User: The target is a thiol:disulfide interchange protein from Flavobacteriales, and the binder is a minibinder.
Target sequence: MKKLILGVALCVATMGFSQKTMPSMKLKSLQGKTFSLTDGFNEKDRFYIFSFWATWCVPCIEELESFNELKEDWASKLNYQIVPVSIDDSRGARRIKPLVNGKGWEYDPILLDSNQALKRKLGIANPPYLVIVKNGEVIKTLSGMEPGGAERLLQELSEMK
Starting binder sequence: MEEIFEKLLEKFKELLKEFGDDIYAFNLLLNSVYDEFEERGLDKEEDYQKLFKLMEKFYSLLRKDPPKNIFKYIKEFLEEVLPILEN

Here is the predicted structure of the unmutated complex.
Amino acid sequence: MKKLILGVALCVATMGFSQKTMPSMKLKSLQGKTFSLTDGFNEKDRFYIFSFWATWCVPCIEELESFNELKEDWASKLNYQIVPVSIDDSRGARRIKPLVNGKGWEYDPILLDSNQALKRKLGIANPPYLVIVKNGEVIKTLSGMEPGGAERLLQELSEMK
Amino acid sequence: MEEIFEKLLEKFKELLKEFGDDIYAFNLLLNSVYDEFEERGLDKEEDYQKLFKLMEKFYSLLRKDPPKNIFKYIKEFLEEVLPILEN
Repeated sequence: MKKLILGVALCVATMGFSQKTMPSMKLKSLQGKTFSLTDGFNEKDRFYIFSFWATWCVPCIEELESFNELKEDWASKLNYQIVPVSIDDSRGARRIKPLVNGKGWEYDPILLDSNQALKRKLGIANPPYLVIVKNGEVIKTLSGMEPGGAERLLQELSEMK
Repeated sequence: MEEIFEKLLEKFKELLKEFGDDIYAFNLLLNSVYDEFEERGLDKEEDYQKLFKLMEKFYSLLRKDPPKNIFKYIKEFLEEVLPILEN
């Protein structure tokens, strides 16, 4: 009897996020504008942190609050922008403005992925999820963060230059 | 009254069975709680703020001291939601 332990060694790597660039899609923002995911976020040497979230996702809200609390300290240390992307459906999207107002968030734009087409295109299963883009390239993805993780991410990015 | 409580509790059971994670099932249940608010016309900023505070309170407790009996915990959450829904 042959022992063929075929290492099922991990076609799992092929199930990970493999997108090298943001898709050529347009999304509307909460603020009423339409943004190209490529042309709207292409300032040279600026880190764009796309934060996938929803109003029902308490850990997502905590993550965005952490980034909000860090913005004053980090504005001079890193050239970056947090771009929240809501996966709330069209009905749930009406909850976004009350939440943003109550938190005092000034994120602009907040993009709406109401049909979840972007989420699916990127293979994102569950929020929270971060996609970090620089110079048109996806350089890092994260599926959730431990407490203090937002500042650790900004520190890591600042060291990349 | 009790009909809504049982509806939401059964929804949580379905979510927990489907996803197998207490915290994730609780987060997904919040969609159903939002739906109940909105069906009753509780869709103004102050109505949502009441719900947001409950969501944060119970999520914080769940994260800090995960209960052995998640259903007792969810029942306590729903018992705080119901008076808001009834007003």
The structures and the binding outcomes we discuss all come from a structure prediction model, not from measurement. Take the starting binder as the template. Is binding lost with the swap Y to L at position 59, in the binder's third helix?

Model: Yes, predicted binding declines plainly. In the template, binder Y59 packs against V58, P59 and E62 of the target. With L59 the model finds no placement it trusts, so no new contacts can be read. Perhaps the smaller, non-aromatic side chain covers this patch less well. The template keeps Y59.

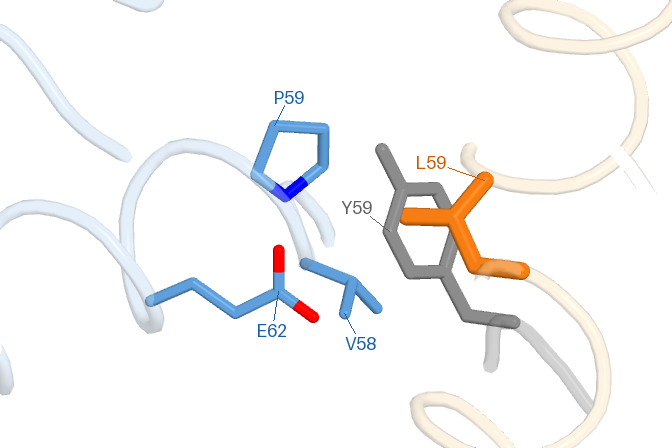
Y to L at position 59, with the old side chain in gray, the new one in orange and target residues V58, P59 and E62 in blue. Throughout, dashed lines are the polar contacts of just the one model drawn; some don't hold up in repeat predictions, and the text doesn't count them.

User: Next, a design with two swaps in helix 3: E to N at position 45 and Y to R at position 59. Tell me what the pair does to affinity for the target.

Model: It lowers it greatly, by prediction. Binder E45 packs on target P98 and N101, and Y59 on V58, P59 and E62. Neither replacement gets a dependable placement. A charged R is probably a poor stand-in for an aromatic ring against V58 and P59, but the swaps came together, so their shares of the loss are unknown. The template is unchanged.

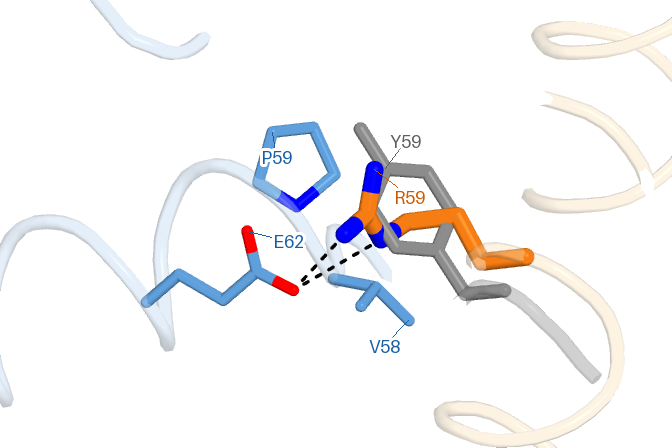
Y to R at position 59, shown with target residues V58, P59 and E62.

User: Is complex formation with the target favoured or disfavoured by F to E at position 52, also in helix 3?

Model: Disfavoured, the model predicts, by a plain margin. F52 of the binder packs on target P98 and L99. E52 forms a salt bridge with target R94 and still touches P98, but L99 is lost and the whole binder sits differently. The new charge pair apparently doesn't repay the loss of a greasy contact. F52 stays in the template.

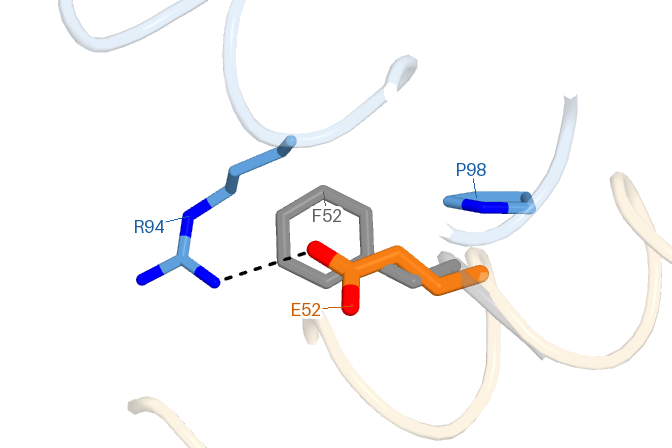
F to E at position 52, with the old binder laid onto the new pose, near target residues R94 and P98.

User: I wonder if you could help me understand the effect of E to Y at position 45 together with Q to M at position 49 on how well the binder recognises the target.

Model: Predicted recognition looks essentially the same. Y45 keeps the template's contacts with target P98 and N101 and adds G102. M49 gives up Q49's hydrogen bond to the backbone of P98 and packs on G102 instead. Elsewhere, binder Y24 gains packing on W56, while N27 loses its hydrogen bond to the V58 backbone. Gains and losses may simply cancel. With no improvement, neither swap is carried forward.

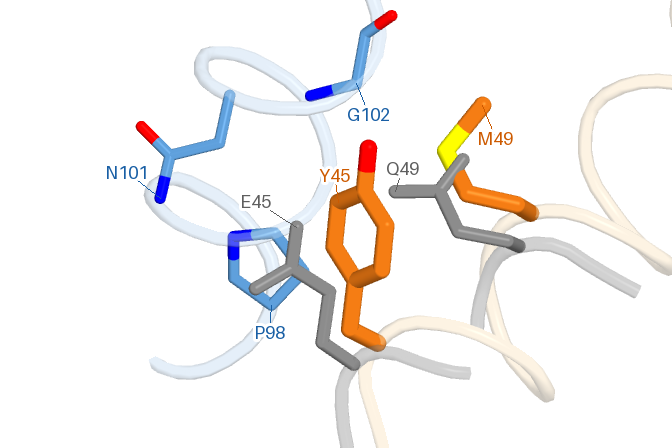
E to Y at position 45 and Q to M at position 49, beside target residues P98, N101 and G102.

User: Is binding lost with N to T at position 31, in helix 2, plus M to K at position 55, in helix 3?

Model: Yes, predicted binding declines plainly. Binder N31 packs on target W56 and hydrogen-bonds to R95; M55 packs on V58. The model places neither new side chain reliably. A positive charge is a doubtful partner for V58, and T is shorter than N, but the pair can't tell us which change matters more. The template keeps N31 and M55.

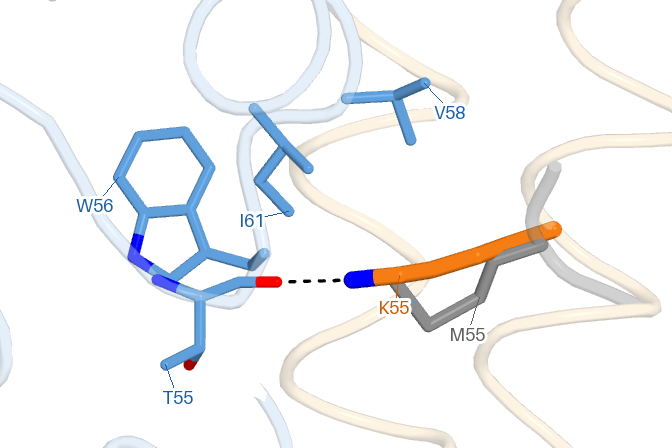
M to K at position 55, with target residues T55, W56, V58 and I61.

User: Take another pair, N to Q at position 31 and F to D at position 52. Tell me what it does to affinity for the target.

Model: Lowers it, and by a lot, in the model's estimate. At stake are N31's contacts with target W56 and R95, and F52's packing on P98 and L99. No trustworthy pose comes back for either replacement. D52 puts a short, charged group where the template has an aromatic one, which probably hurts, though Q31 may contribute too. Both swaps are dropped.

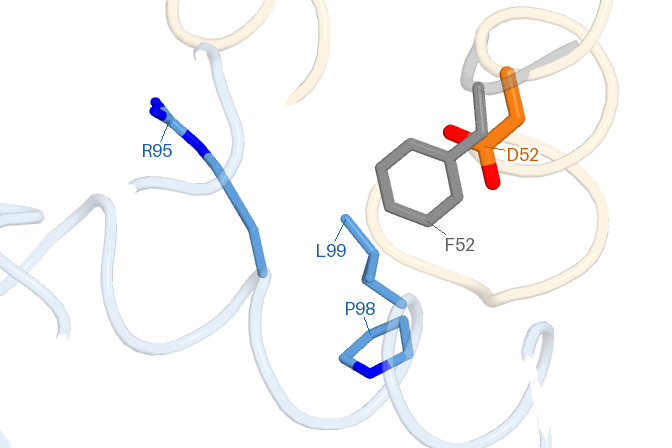
F to D at position 52, with the variant laid onto the template's pose, near target residues R95, P98 and L99.

User: Back to position 59, this time Y to M. Is complex formation favoured or disfavoured?

Model: Neither; predicted formation is unaffected. M59 still packs on target V58 and P59, losing only E62, and binder Y24 picks up packing on W56. So an aromatic ring isn't essential here. M is long and flexible, which may let it cover V58 and P59 where L did not. The template still carries Y59, since M is no better.

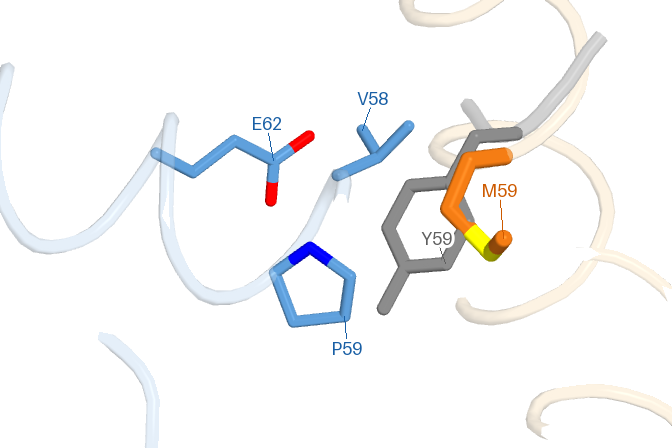
Y to M at position 59, against target residues V58, P59 and E62.

User: I wonder if you could help me understand the effect of Y to D at position 34, in helix 2, on how well the binder recognises the target.

Model: Recognition suffers plainly, according to the prediction. Binder Y34 packs on T55, W56 and R95 of the target and hydrogen-bonds to the T55 backbone. D34 has no confidently modelled position. Although its negative charge could suit R95, D is far smaller than Y and has no ring to lay against W56, a likely reason for the drop. Y34 remains.

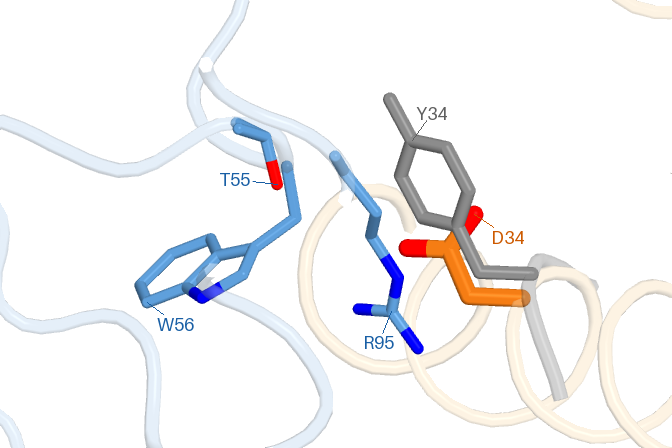
Y to D at position 34, with the variant laid onto the template's pose, near target residues T55, W56 and R95.

User: Is binding lost with N to D at position 27, in helix 2, combined with Q to R at position 49, in helix 3?

Model: Yes, predicted binding declines sharply. Each original side chain hydrogen-bonds to target backbone, N27 at V58 and Q49 at P98. Both swaps bring in a charge, and neither new residue is placed with confidence. Trading a neutral amide for a charge may spoil these contacts, but this design can't say at which position. The template is unchanged.

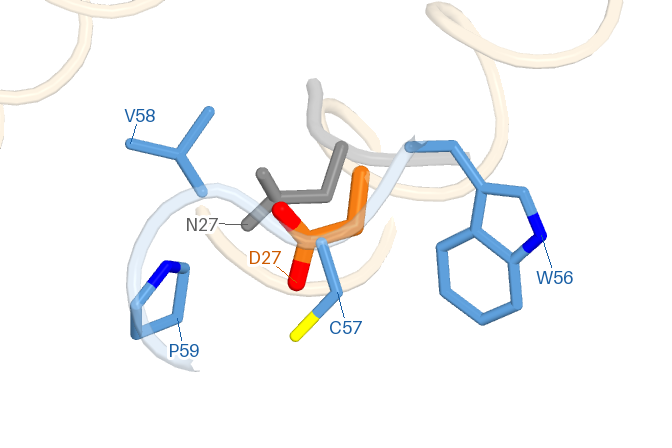
N to D at position 27, around target residues W56, C57, V58 and P59.

User: Now R to L at position 63, in helix 3. Tell me what it does to affinity for the target.

Model: Leaves it essentially unchanged, as predicted. Binder R63 forms a salt bridge with target E62, and L63 has no lasting contact with the target at all. That charge pair seems to contribute little, perhaps because it lies at the margin of the interface. R63 stays, as L offers no gain.

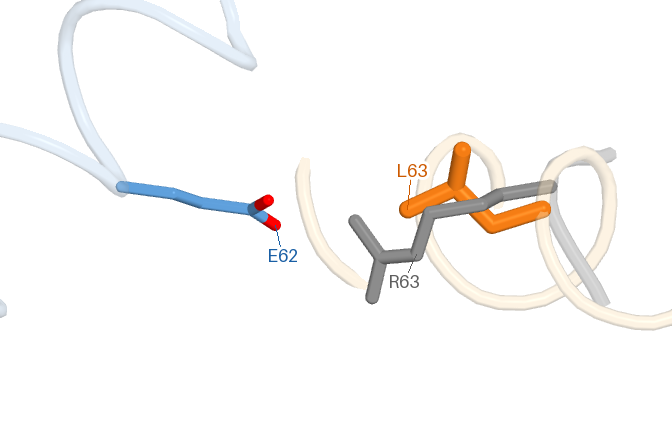
R to L at position 63, next to target residue E62.

User: Is complex formation favoured or disfavoured by Q to N at position 49?

Model: Favoured, by a plain margin in the model. The contacts don't explain it: Q49's hydrogen bond to the P98 backbone disappears, and N49 only grazes target P98 and G102. N is the same kind of side chain, one carbon shorter, so a slightly easier fit is possible but unproven. N49 enters the template.

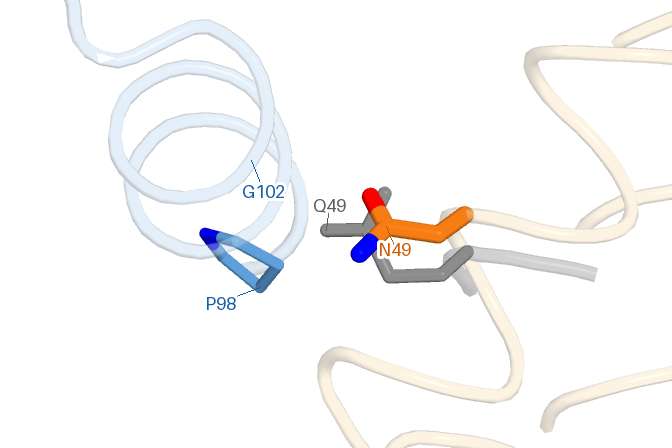
Q to N at position 49, beside target residues P98 and G102.

User: On the template with N49, I wonder if you could help me understand the effect of two helix 2 swaps, L to A at position 30 and E to D at position 39, on how well the binder recognises the target.

Model: Predicted recognition improves greatly. A30 still packs on target W56, as L30 does, despite being much smaller. D39 forms a salt bridge with R91, where E39 has no steady contact, and the backbone of binder D35 gains a hydrogen bond to R91. Y34 pays a price, losing its contacts with T55 and W56. The added pairing with R91 is a plausible source of the gain, but the swaps weren't separated. Both A30 and D39 join N49 in the template.

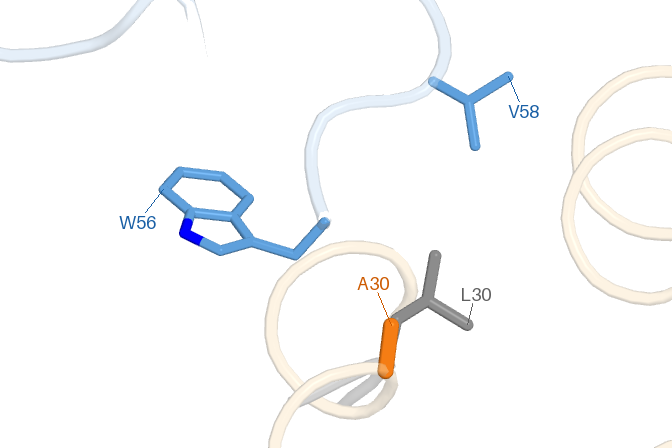
L to A at position 30, with target residues W56 and V58.

User: Is binding lost with N to S at position 31 and N to D at position 49, on this newer template?

Model: Yes, predicted binding declines sharply. N31 packs on target W56 and hydrogen-bonds to R95, whereas the smaller S31 only brushes both. D49 loses even N49's light touch on P98 and G102. Binder E45 also trades its hydrogen bond to the G102 backbone for one to N101. The weakened hold at 31 is a likely factor, but D49 can't be cleared. The template keeps both N residues.

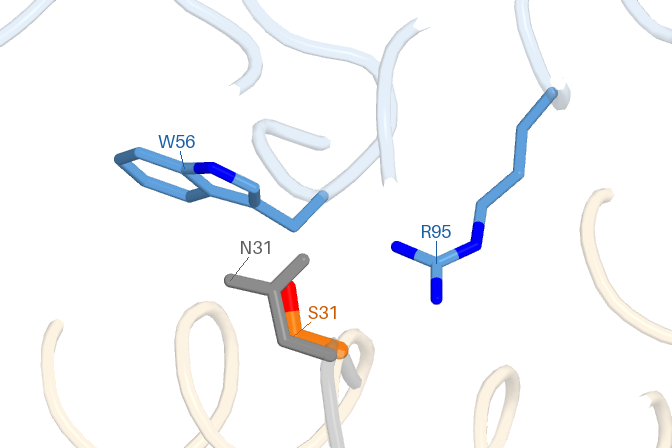
N to S at position 31, near target residues W56 and R95.

User: Take N to D at position 27 alone. Tell me what it does to affinity for the target.

Model: Lowers it greatly, in prediction. N27 packs on target W56 and hydrogen-bonds to the V58 backbone; D27 keeps the packing but loses the hydrogen bond. The two side chains are almost the same size, so the new charge is the likely problem. Here the swap stands alone, so the loss is its own, and it could account for much of the earlier drop alongside R49. N27 stays.

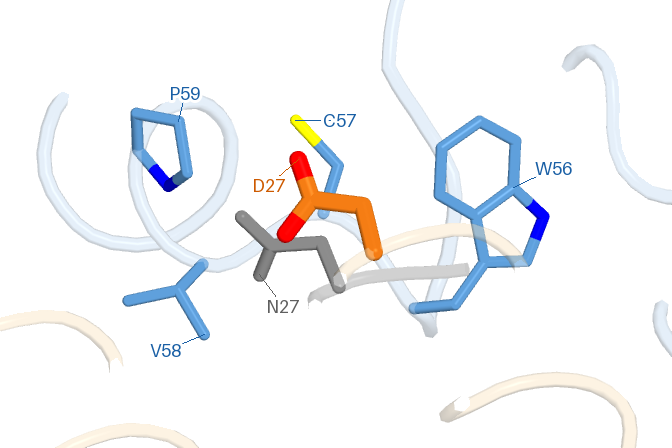
N to D at position 27 on the newer template, around target residues W56, C57, V58 and P59.

User: Is complex formation favoured or disfavoured by A to R at position 30 with E to K at position 56, in helix 3?

Model: Strongly disfavoured, the model predicts. A30 packs on target W56, and E56 forms a salt bridge with K103. Neither R30 nor K56 is placed reliably. K56 would set like charge against K103, a probable source of trouble, while R30 puts a long charged chain where a small one sits. Their effects can't be split, and the template holds.

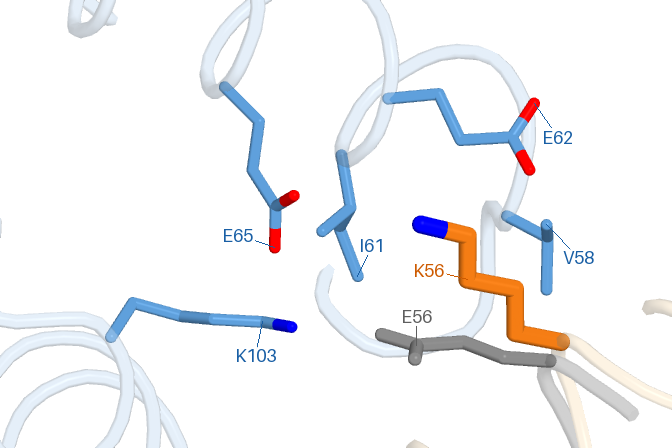
E to K at position 56, with target residues V58, I61, E62, E65 and K103.

User: I wonder if you could help me understand the effect of Y to S at position 34 on how well the binder recognises the target.

Model: Recognition suffers badly, by prediction. S34 still packs on target R95, as Y34 does in this template, but its neighbours shift: N27 loses its hydrogen bond to the V58 backbone and A30 its packing on W56, while M55 gains W56. The bulk of Y may help hold helix 2 in place. Y34 is retained.

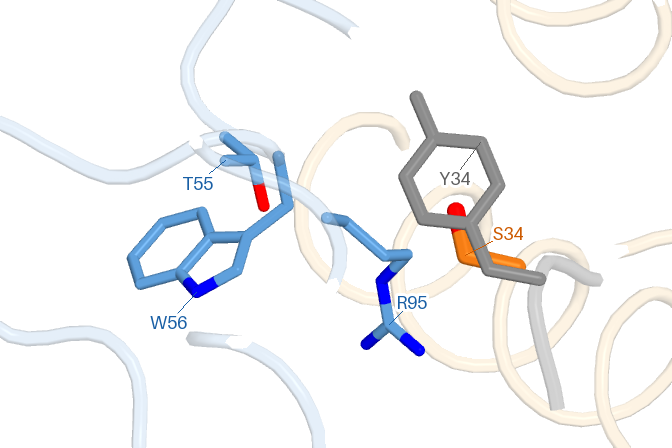
Y to S at position 34, beside target residues T55, W56 and R95.

User: Is binding lost with E to Q at position 56?

Model: Yes, predicted binding declines sharply. Q56 gives up the salt bridge with target K103, packs on V58 and E62, and hydrogen-bonds to E62. F52 moves from L99 to V58 and I61, Y34 gains a hydrogen bond to the T55 backbone, and N27 and E45 lose theirs to V58 and G102. Q is nearly the size of E, so the missing negative charge is the likely cause. E56 stays.

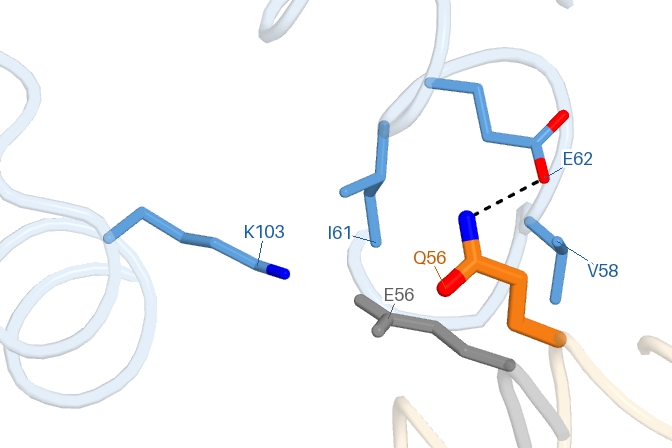
E to Q at position 56, with target residues V58, I61, E62 and K103.

User: Which design comes out ahead, then?

Model: The template carrying N49, A30 and D39, predicted to bind far better than the starting binder.
Best predicted binder sequence: MEEIFEKLLEKFKELLKEFGDDIYAFNLLANSVYDEFEDRGLDKEEDYNKLFKLMEKFYSLLRKDPPKNIFKYIKEFLEEVLPILEN

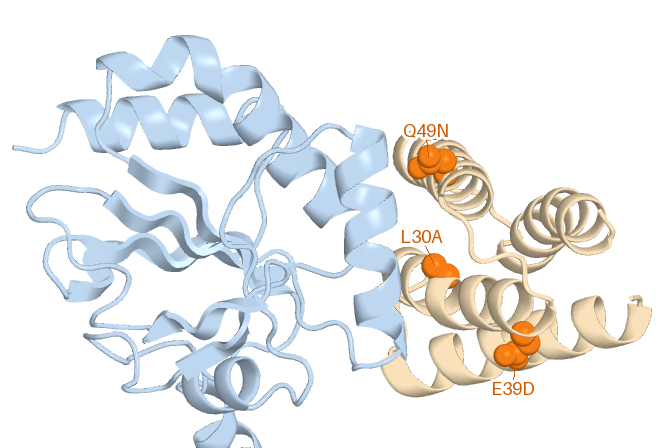
The whole complex, with the target in pale blue, the binder in pale orange and the side chains that differ from the start as orange spheres.

User: What does this target want from a binder?

Model: The predictions favor a helix 2 that lies against W56 and answers the target's arginines with acids. N27 should stay neutral, since D alone costs a great deal. Y34 should stay large and aromatic, as both D and S do harm. N31 looks worth keeping, though T, Q and S were each tried only alongside another swap. A small A at 30 and D at 39 arrived together in a much better design, with D39 joining D35 and E38 in pairing with R91 or R95.

On helix 3, position 52 favors a greasy aromatic against P98 and L99; E is worse, and D fared badly in a pair. Position 59 accepts Y or M over V58 and P59, but not L. Position 56 needs a negative charge for K103. Position 49 does best with N, for reasons the contacts don't show, while R and D there appeared only in failing pairs. R63 seems dispensable.

What to avoid, then, is charge against the greasy patches, lost acids facing the target's basic residues, and a shrunken side chain at 34. Whether any of these designs truly binds remains unknown.